Side-chain swaps in a minibinder against SdpR

The surface that this binder covered on the transcriptional repressor SdpR, from Nitrososphaeraceae, was mostly helical and rich in aromatic side chains, with a few charged ones among them. It drew on two stretches of the sequence, which may represent just one domain of the protein.

Target sequence: MTGSLWKALAEDNRRRILLLLREHEMYPTEIAKHFDTTLAAVSTNLRILKDADLIKETREGQKKRYSINPKTTMEIKDFFDKMWGQSLEDLKVFVEEKSNKEKEKK

Starting minibinder, 76 residues: SLEEELKEILKSPEGAMFIAEQVLSVAKAAEKSKDEEFKRRIFKQARKILKELKKAQPKENPRLRAILKKIKKILQ

Predicted starting complex, target first:
Amino acid sequence: MTGSLWKALAEDNRRRILLLLREHEMYPTEIAKHFDTTLAAVSTNLRILKDADLIKETREGQKKRYSINPKTTMEIKDFFDKMWGQSLEDLKVFVEEKSNKEKEKK
Amino acid sequence: SLEEELKEILKSPEGAMFIAEQVLSVAKAAEKSKDEEFKRRIFKQARKILKELKKAQPKENPRLRAILKKIKKILQ
């Protein structure tokens, strides 16, 4: 795995964007609703994630939709499962805290 | 191997920071767990990873040092 990949994962909001995109594809405006930040900041984070091959961009006319890249994210999951000696999904307290806010409203 | 992959990630300040933040998050979650066997296993693994983080610690990264101190507190 490259240094670019870990640089992209080092920032908390970018990891949260990845968690959102695990659920389904999203437009930048939809992603921005989950953060107390600007659309420009979200777009910058999406560019960093795309450049690291963690997400895919699909053009729909003048809009861009983003989705998880399953190959790259599976490699990351496999690494962390080995590191902890168990599935991170069994550690769902670690992963699910932010998702509950999304499902509750909006 | 896992050990070699971890060492590679820890070569960069960004990789070290990411690993440290993950260990802190997982250790905090395990600290709150009522399952003592689970907590013990996670703390054991976290101590092993902390050891590798200390070896690779960038000397001039105060944010990383702060995170490592928090991890040590949880694991003591």

All structures and outcomes here were computed rather than measured, so every effect on binding is a prediction. At the start, binder helix 1 lay against target W6, F79, K82 and M83. Helix 2 reached from target K7, A10 and R15 across to F80 and W84, and helix 3 covered target M83, W84 and L91. Each round made several swaps in the working design, the best binder up to that point.

Round 1 combined Q22E, I42H and Q45V, and ranked about the same as the start. Binder E22 still lay against target F80, but H42 only grazed target W84, and V45 lacked glutamine's hydrogen bond to the backbone of target M83. The pose shifted, and the contacts did not explain why these losses cost so little. The starting design stayed.

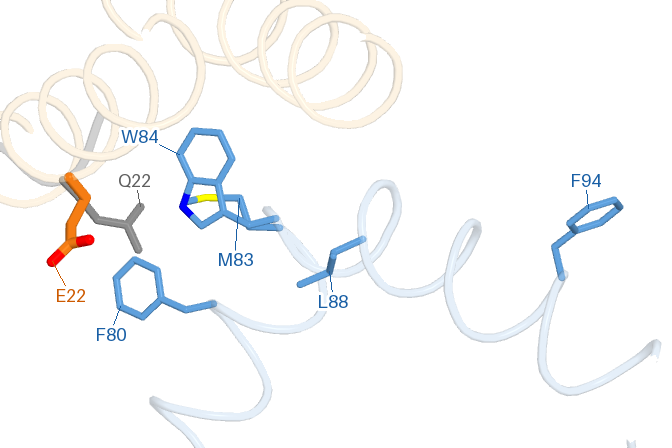
Q22E, with the old side chain in gray, the new one in orange, and target F80, M83, W84, L88 and F94 in blue. Dashes in these pictures mark polar contacts in a single prediction; only those that persist from model to model count as bonds in the text.

Round 2 tried L2F, I9M and Q22W, which together ranked worse. The original residues had touched target W6, F79, F80, K82 and M83, but the variant could not be placed reliably on the target. Added bulk may have spoiled the fit, though there were no dependable contacts to show where.

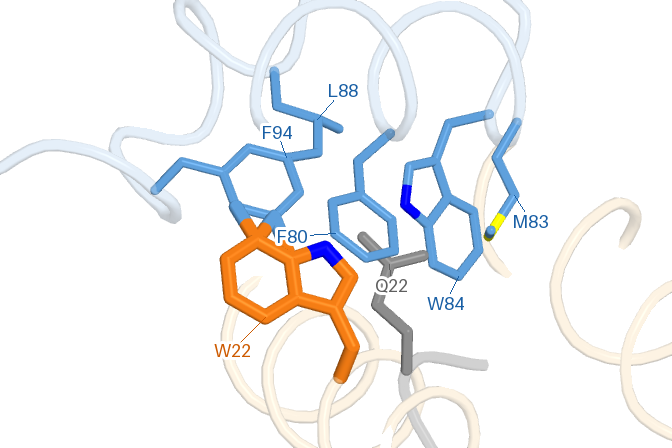
Q22W near target F80, M83 and W84.

With E14D, E21Q and Q22N, round 3 ranked better. Binder D14 remained against target K7 and A10, while Q21 replaced a salt bridge to target R15 with a hydrogen bond. The shorter amide of N22 kept its contact with target F80 and added a hydrogen bond to target W84. The pose shifted, and binder I19 reached target F79. The new bond to the tryptophan plausibly helped, although no swap was tested alone. All three were carried forward.

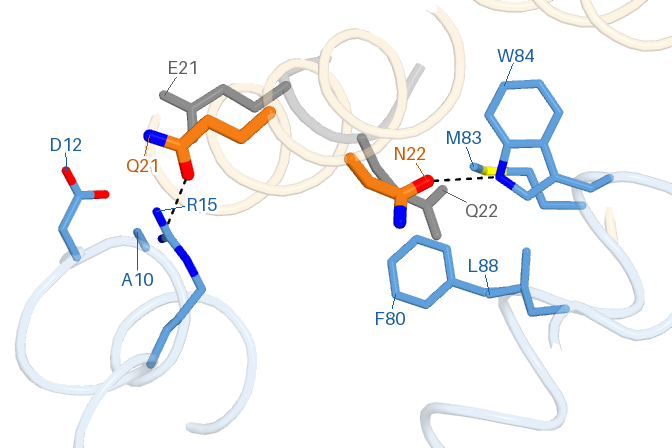
Q22N and E21Q among target residues including R15, F80 and W84.

Round 4 introduced L2Y and D14Y, and ranked better. Binder Y2 covered target F79, K82 and M83, as leucine had. Y14 added target W6 to the existing contacts with K7 and A10, and binder L6 came against target F79. Broad rings may have suited these partly aromatic patches, and both tyrosines joined the working design.

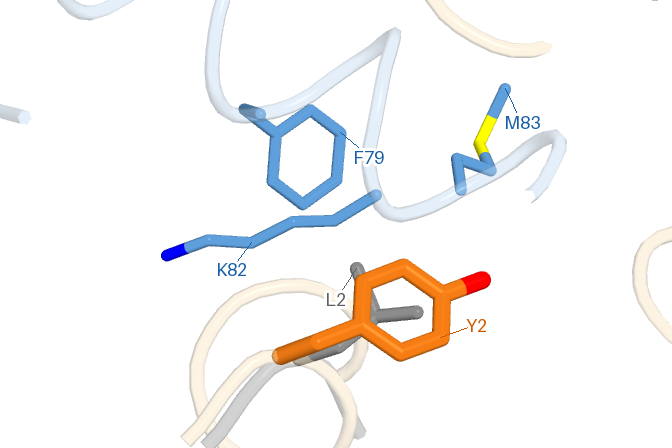
L2Y beside target F79, K82 and M83.

Y2F, Y14D and Q21E made up round 5, which ranked worse. Binder F2 kept the same neighbors without the hydroxyl, but D14 touched only target A10, giving up W6 and K7. Binder Q21 had by now only brushed target R15. E21 restored the salt bridge there but also put a negative charge near target D12, and that repulsion may have offset the attraction.

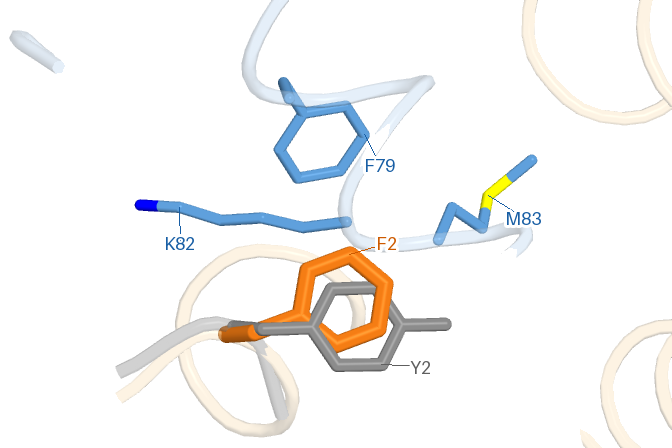
Y2F beside target F79, K82 and M83, with the old binder laid onto the new pose.

Round 6, with Y14I, F18I and F38Y, ranked worse. Binder position 14 lost target A10. Position 18 kept target W6 and L9 and gained A10, but no longer reached R15 or F80. Binder Y38 retained target Q86 while losing L91 and F94. Thinner nonpolar coverage may explain the drop, which came even though binder R63 no longer sat near the like charge of target R15.

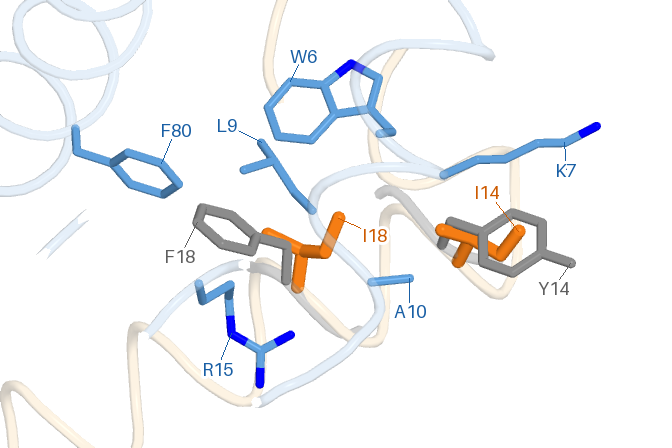
F18I and Y14I with target W6, K7, L9, A10, R15 and F80.

In round 7, the pair E5P and N22A ranked worse. Binder A22 still touched target F80 but could not hydrogen-bond to W84. P5 kept target F79 and lost M1, and in the shifted pose binder L6 met target M83. Either the missing hydrogen bond or proline's tendency to disrupt a helix could have been responsible.

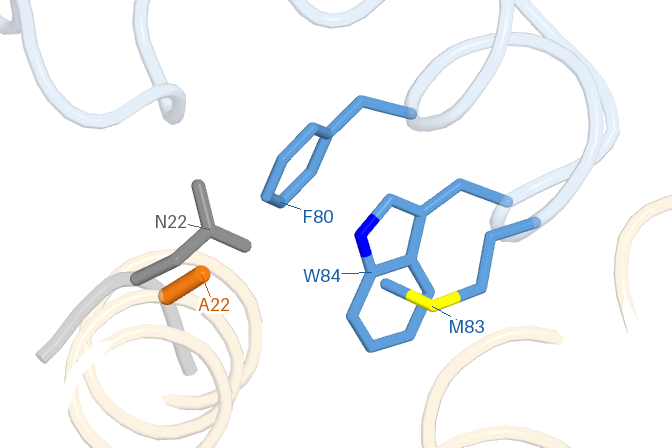
N22A beside target F80, M83 and W84.

Round 8 paired F18I with V23Y and ranked about level with the working design, which was retained. Binder I18 held target W6 and L9 but let go of R15 and F80. Y23 touched target M83 as well as W84, while binder A46 lost target W84 and binder I49 lost both. The large ring seemed to take over contacts from helix 3, with little net gain.

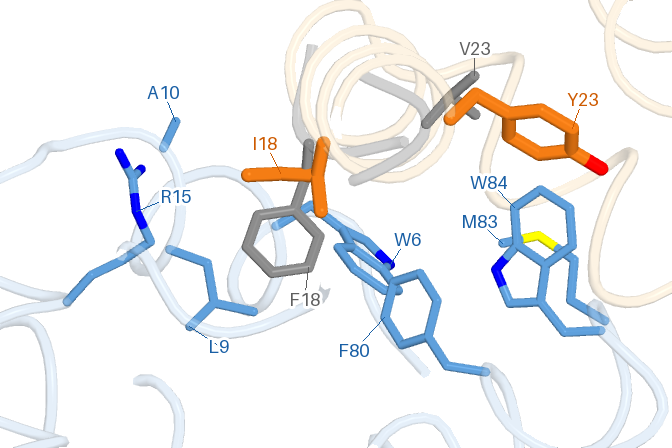
F18I and V23Y among target residues including W6, L9, M83 and W84.

G15L, F18I and R63Q, in round 9, ranked far worse. Where glycine had only skimmed target W6, binder L15 pressed against W6 and A10. The pose shifted, binder Y14 lost target W6, and I18 was left with only target R15. Q63 removed the like-charge pairing with that arginine and made no lasting contact. Since F18I had been tolerated in round 8, a likely reading is that leucine crowded its neighbors off the target.

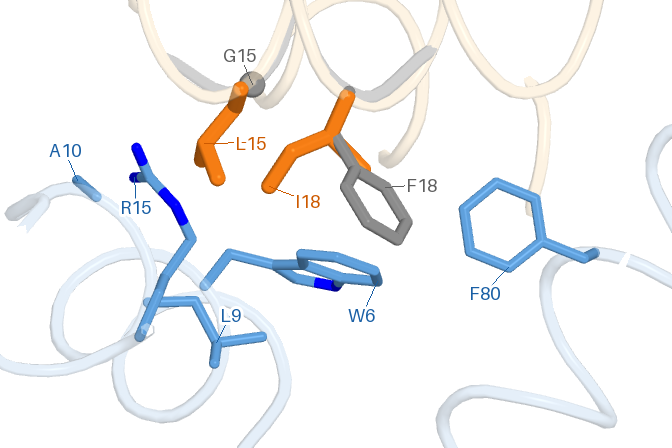
F18I and G15L near target W6, L9, A10 and R15, with the old binder laid onto the new pose.

Round 10 tested E5L and A46L, and the result ranked far worse. Binder E5 had rested on target M1 and F79, and A46 on target W84. No trustworthy pose emerged for the variant. Leucine may have been too large for the space beside the tryptophan, but the cause remained uncertain.

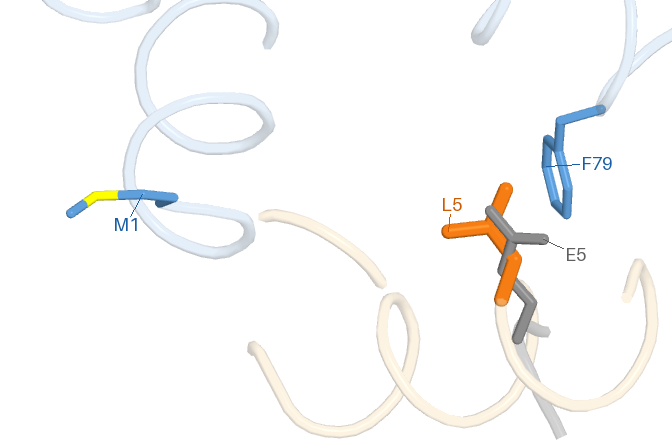
E5L near target M1 and F79.

The round 11 variant, carrying N22V, V23M and D35F, ranked far worse. Binder V22 stayed on target F80 without the hydrogen bond to W84, and M23 touched that tryptophan as valine had. In a binder loop, D35 had grazed target F94, while F35 found no stable partner. As in round 7, losing the asparagine went with a drop, though the other swaps could have contributed.

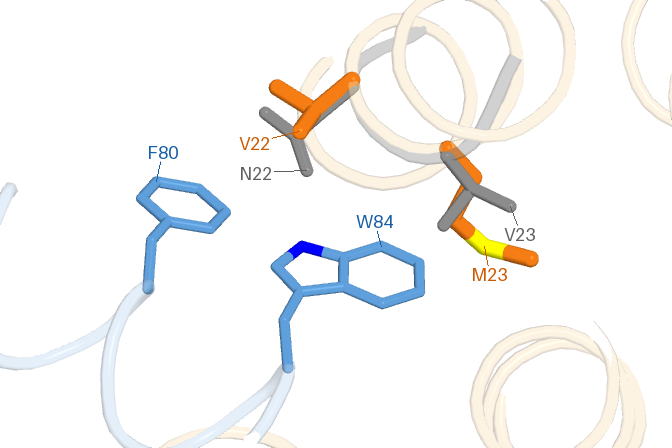
N22V and V23M beside target F80 and W84, with the old binder laid onto the new pose.

Round 12 brought I19W and R63I, and ranked worse. Binder W19 added target W6 to isoleucine's contacts with F79, F80 and M83, and I63 removed the positive charge near target R15. However, binder Y14 lost target W6, N22 lost its packing against target F80, and binder L6 moved from target F79 to M83. The larger side chain appeared to gain ground at its neighbors' expense.

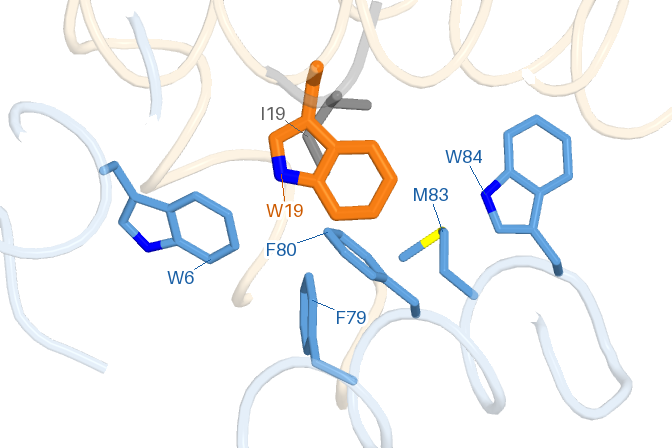
I19W among target W6, F79, F80, M83 and W84.

F18I and F38S left the ranking about unchanged in round 13 and were not kept. Binder I18 again touched only target W6 and L9, and S38 gave up the contacts with target Q86, L91 and F94. Neither binder phenylalanine therefore seemed essential, which pointed to Y14I, or to tyrosine specifically at position 38, as a possible cause of the drop in round 6.

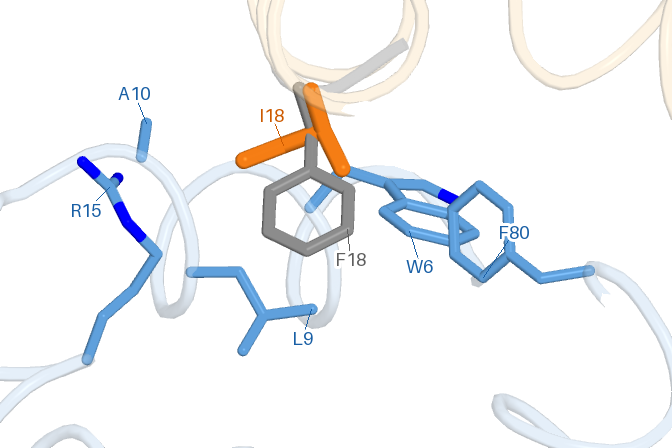
F18I with target W6, L9, A10, R15 and F80.

Round 14 combined I9A with Y14D and ranked about the same, so the working design stood. Binder A9 kept target W6 but fell short of F79. D14 this time preserved tyrosine's contacts with target W6, K7 and A10. Set against round 5, this suggested that covering the patch mattered more than having a ring there.

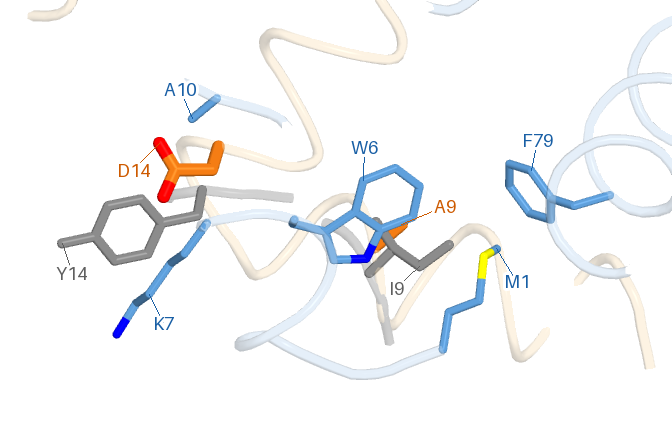
Y14D and I9A near target W6, K7, A10 and F79.

In round 15, G15A with F18V ranked better. Alanine's methyl group settled against target W6, which glycine had hardly reached. Binder V18 kept target W6 and L9 and exchanged R15 and F80 for A10. Binder I19 also gained target W6, while binder E5 and L6 lost target F79. A little more bulk at position 15 and less at 18 may have fitted helix 2 more closely around the tryptophan. Both swaps were carried forward.

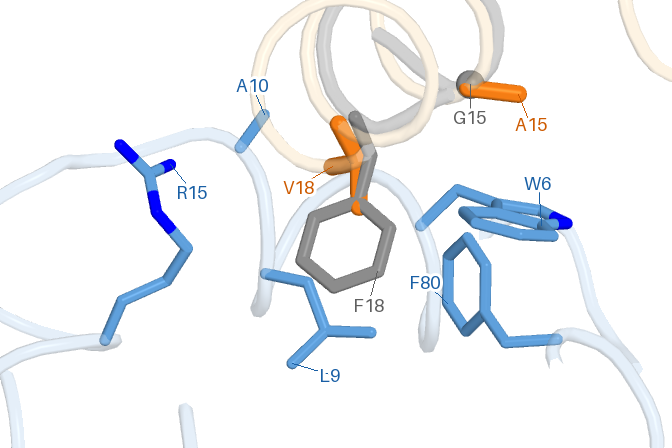
F18V and G15A with target W6, L9, A10, R15 and F80.

Round 16 applied Y2F, V18Y and V26L, and ranked worse. Binder F2 regained target F79, and L26 extended from target W84 to L88 and L91. Y18 kept target W6 but left L9 and A10 for F80 and F94, and binder I19 lost target W6. The ring at position 18 may have disturbed the fit there enough to outweigh the added contacts.

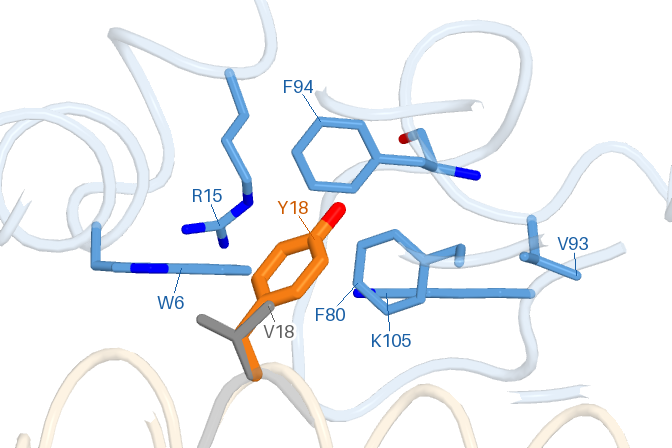
V18Y near target W6, R15, F80 and F94, with the old binder laid onto the new pose.

S12D and Q45R, in round 17, ranked roughly even with the working design and were not adopted. Binder D12, in a loop, only brushed target G3 and W6. R45 kept glutamine's contact with target W84 and its hydrogen bond to the M83 backbone, and added one to the backbone of target K82, with no evident benefit.

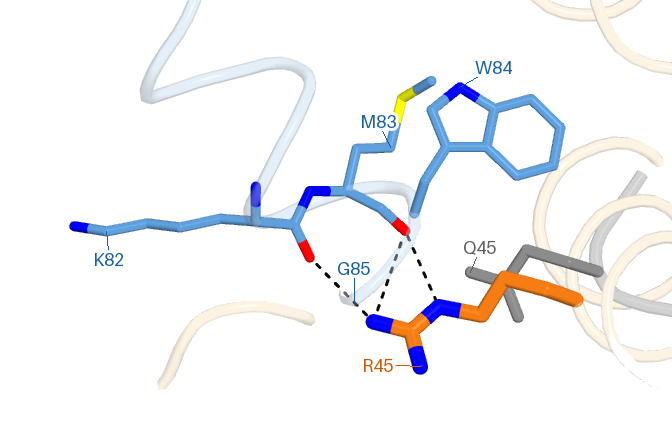
Q45R beside target K82, M83, W84 and G85.

The best design overall came from round 15. It carried L2Y, E14Y, G15A, F18V, E21Q and Q22N relative to the start, ranked far better than that design, and had a confidently predicted interface.

Final sequence: SYEEELKEILKSPYAAMVIAQNVLSVAKAAEKSKDEEFKRRIFKQARKILKELKKAQPKENPRLRAILKKIKKILQ

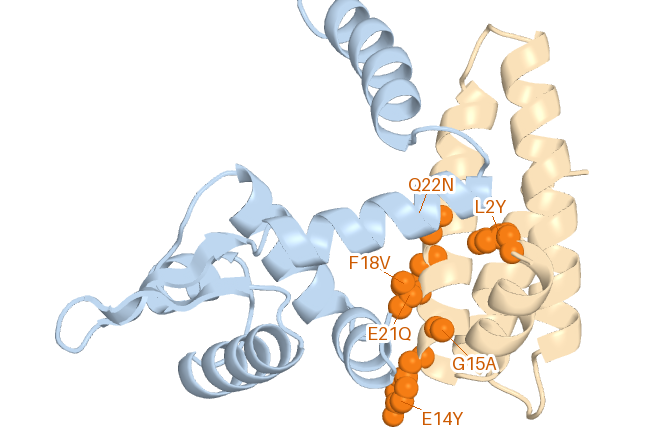
The whole final complex, with the target in pale blue, the binder in pale orange, and the side chains that differ from the start as orange spheres.

The predictions favored a binder whose helix 2 fitted closely against target W6 and W84, although the grouped swaps make each position's role an inference. Around target W6, they favored alanine at binder position 15, a compact nonpolar residue such as valine at 18, and isoleucine at 19. Position 14 did best when it spanned target W6, K7 and A10, as tyrosine could. At target W84, they favored a hydrogen-bonding asparagine at binder position 22, surrounded by nonpolar V23, V26, I42, A46 and I49. Binder Y2 against target K82 and M83, a neutral Q21 near target D12 and R15, and a hydrogen-bond donor at 45 facing the target M83 backbone completed the interface.

The swaps to avoid, on these predictions, were those that removed the amide at binder position 22 or added bulk to the closely packed center: leucine at 15 or 46, tyrosine at 18, and tryptophan at 19 or 22.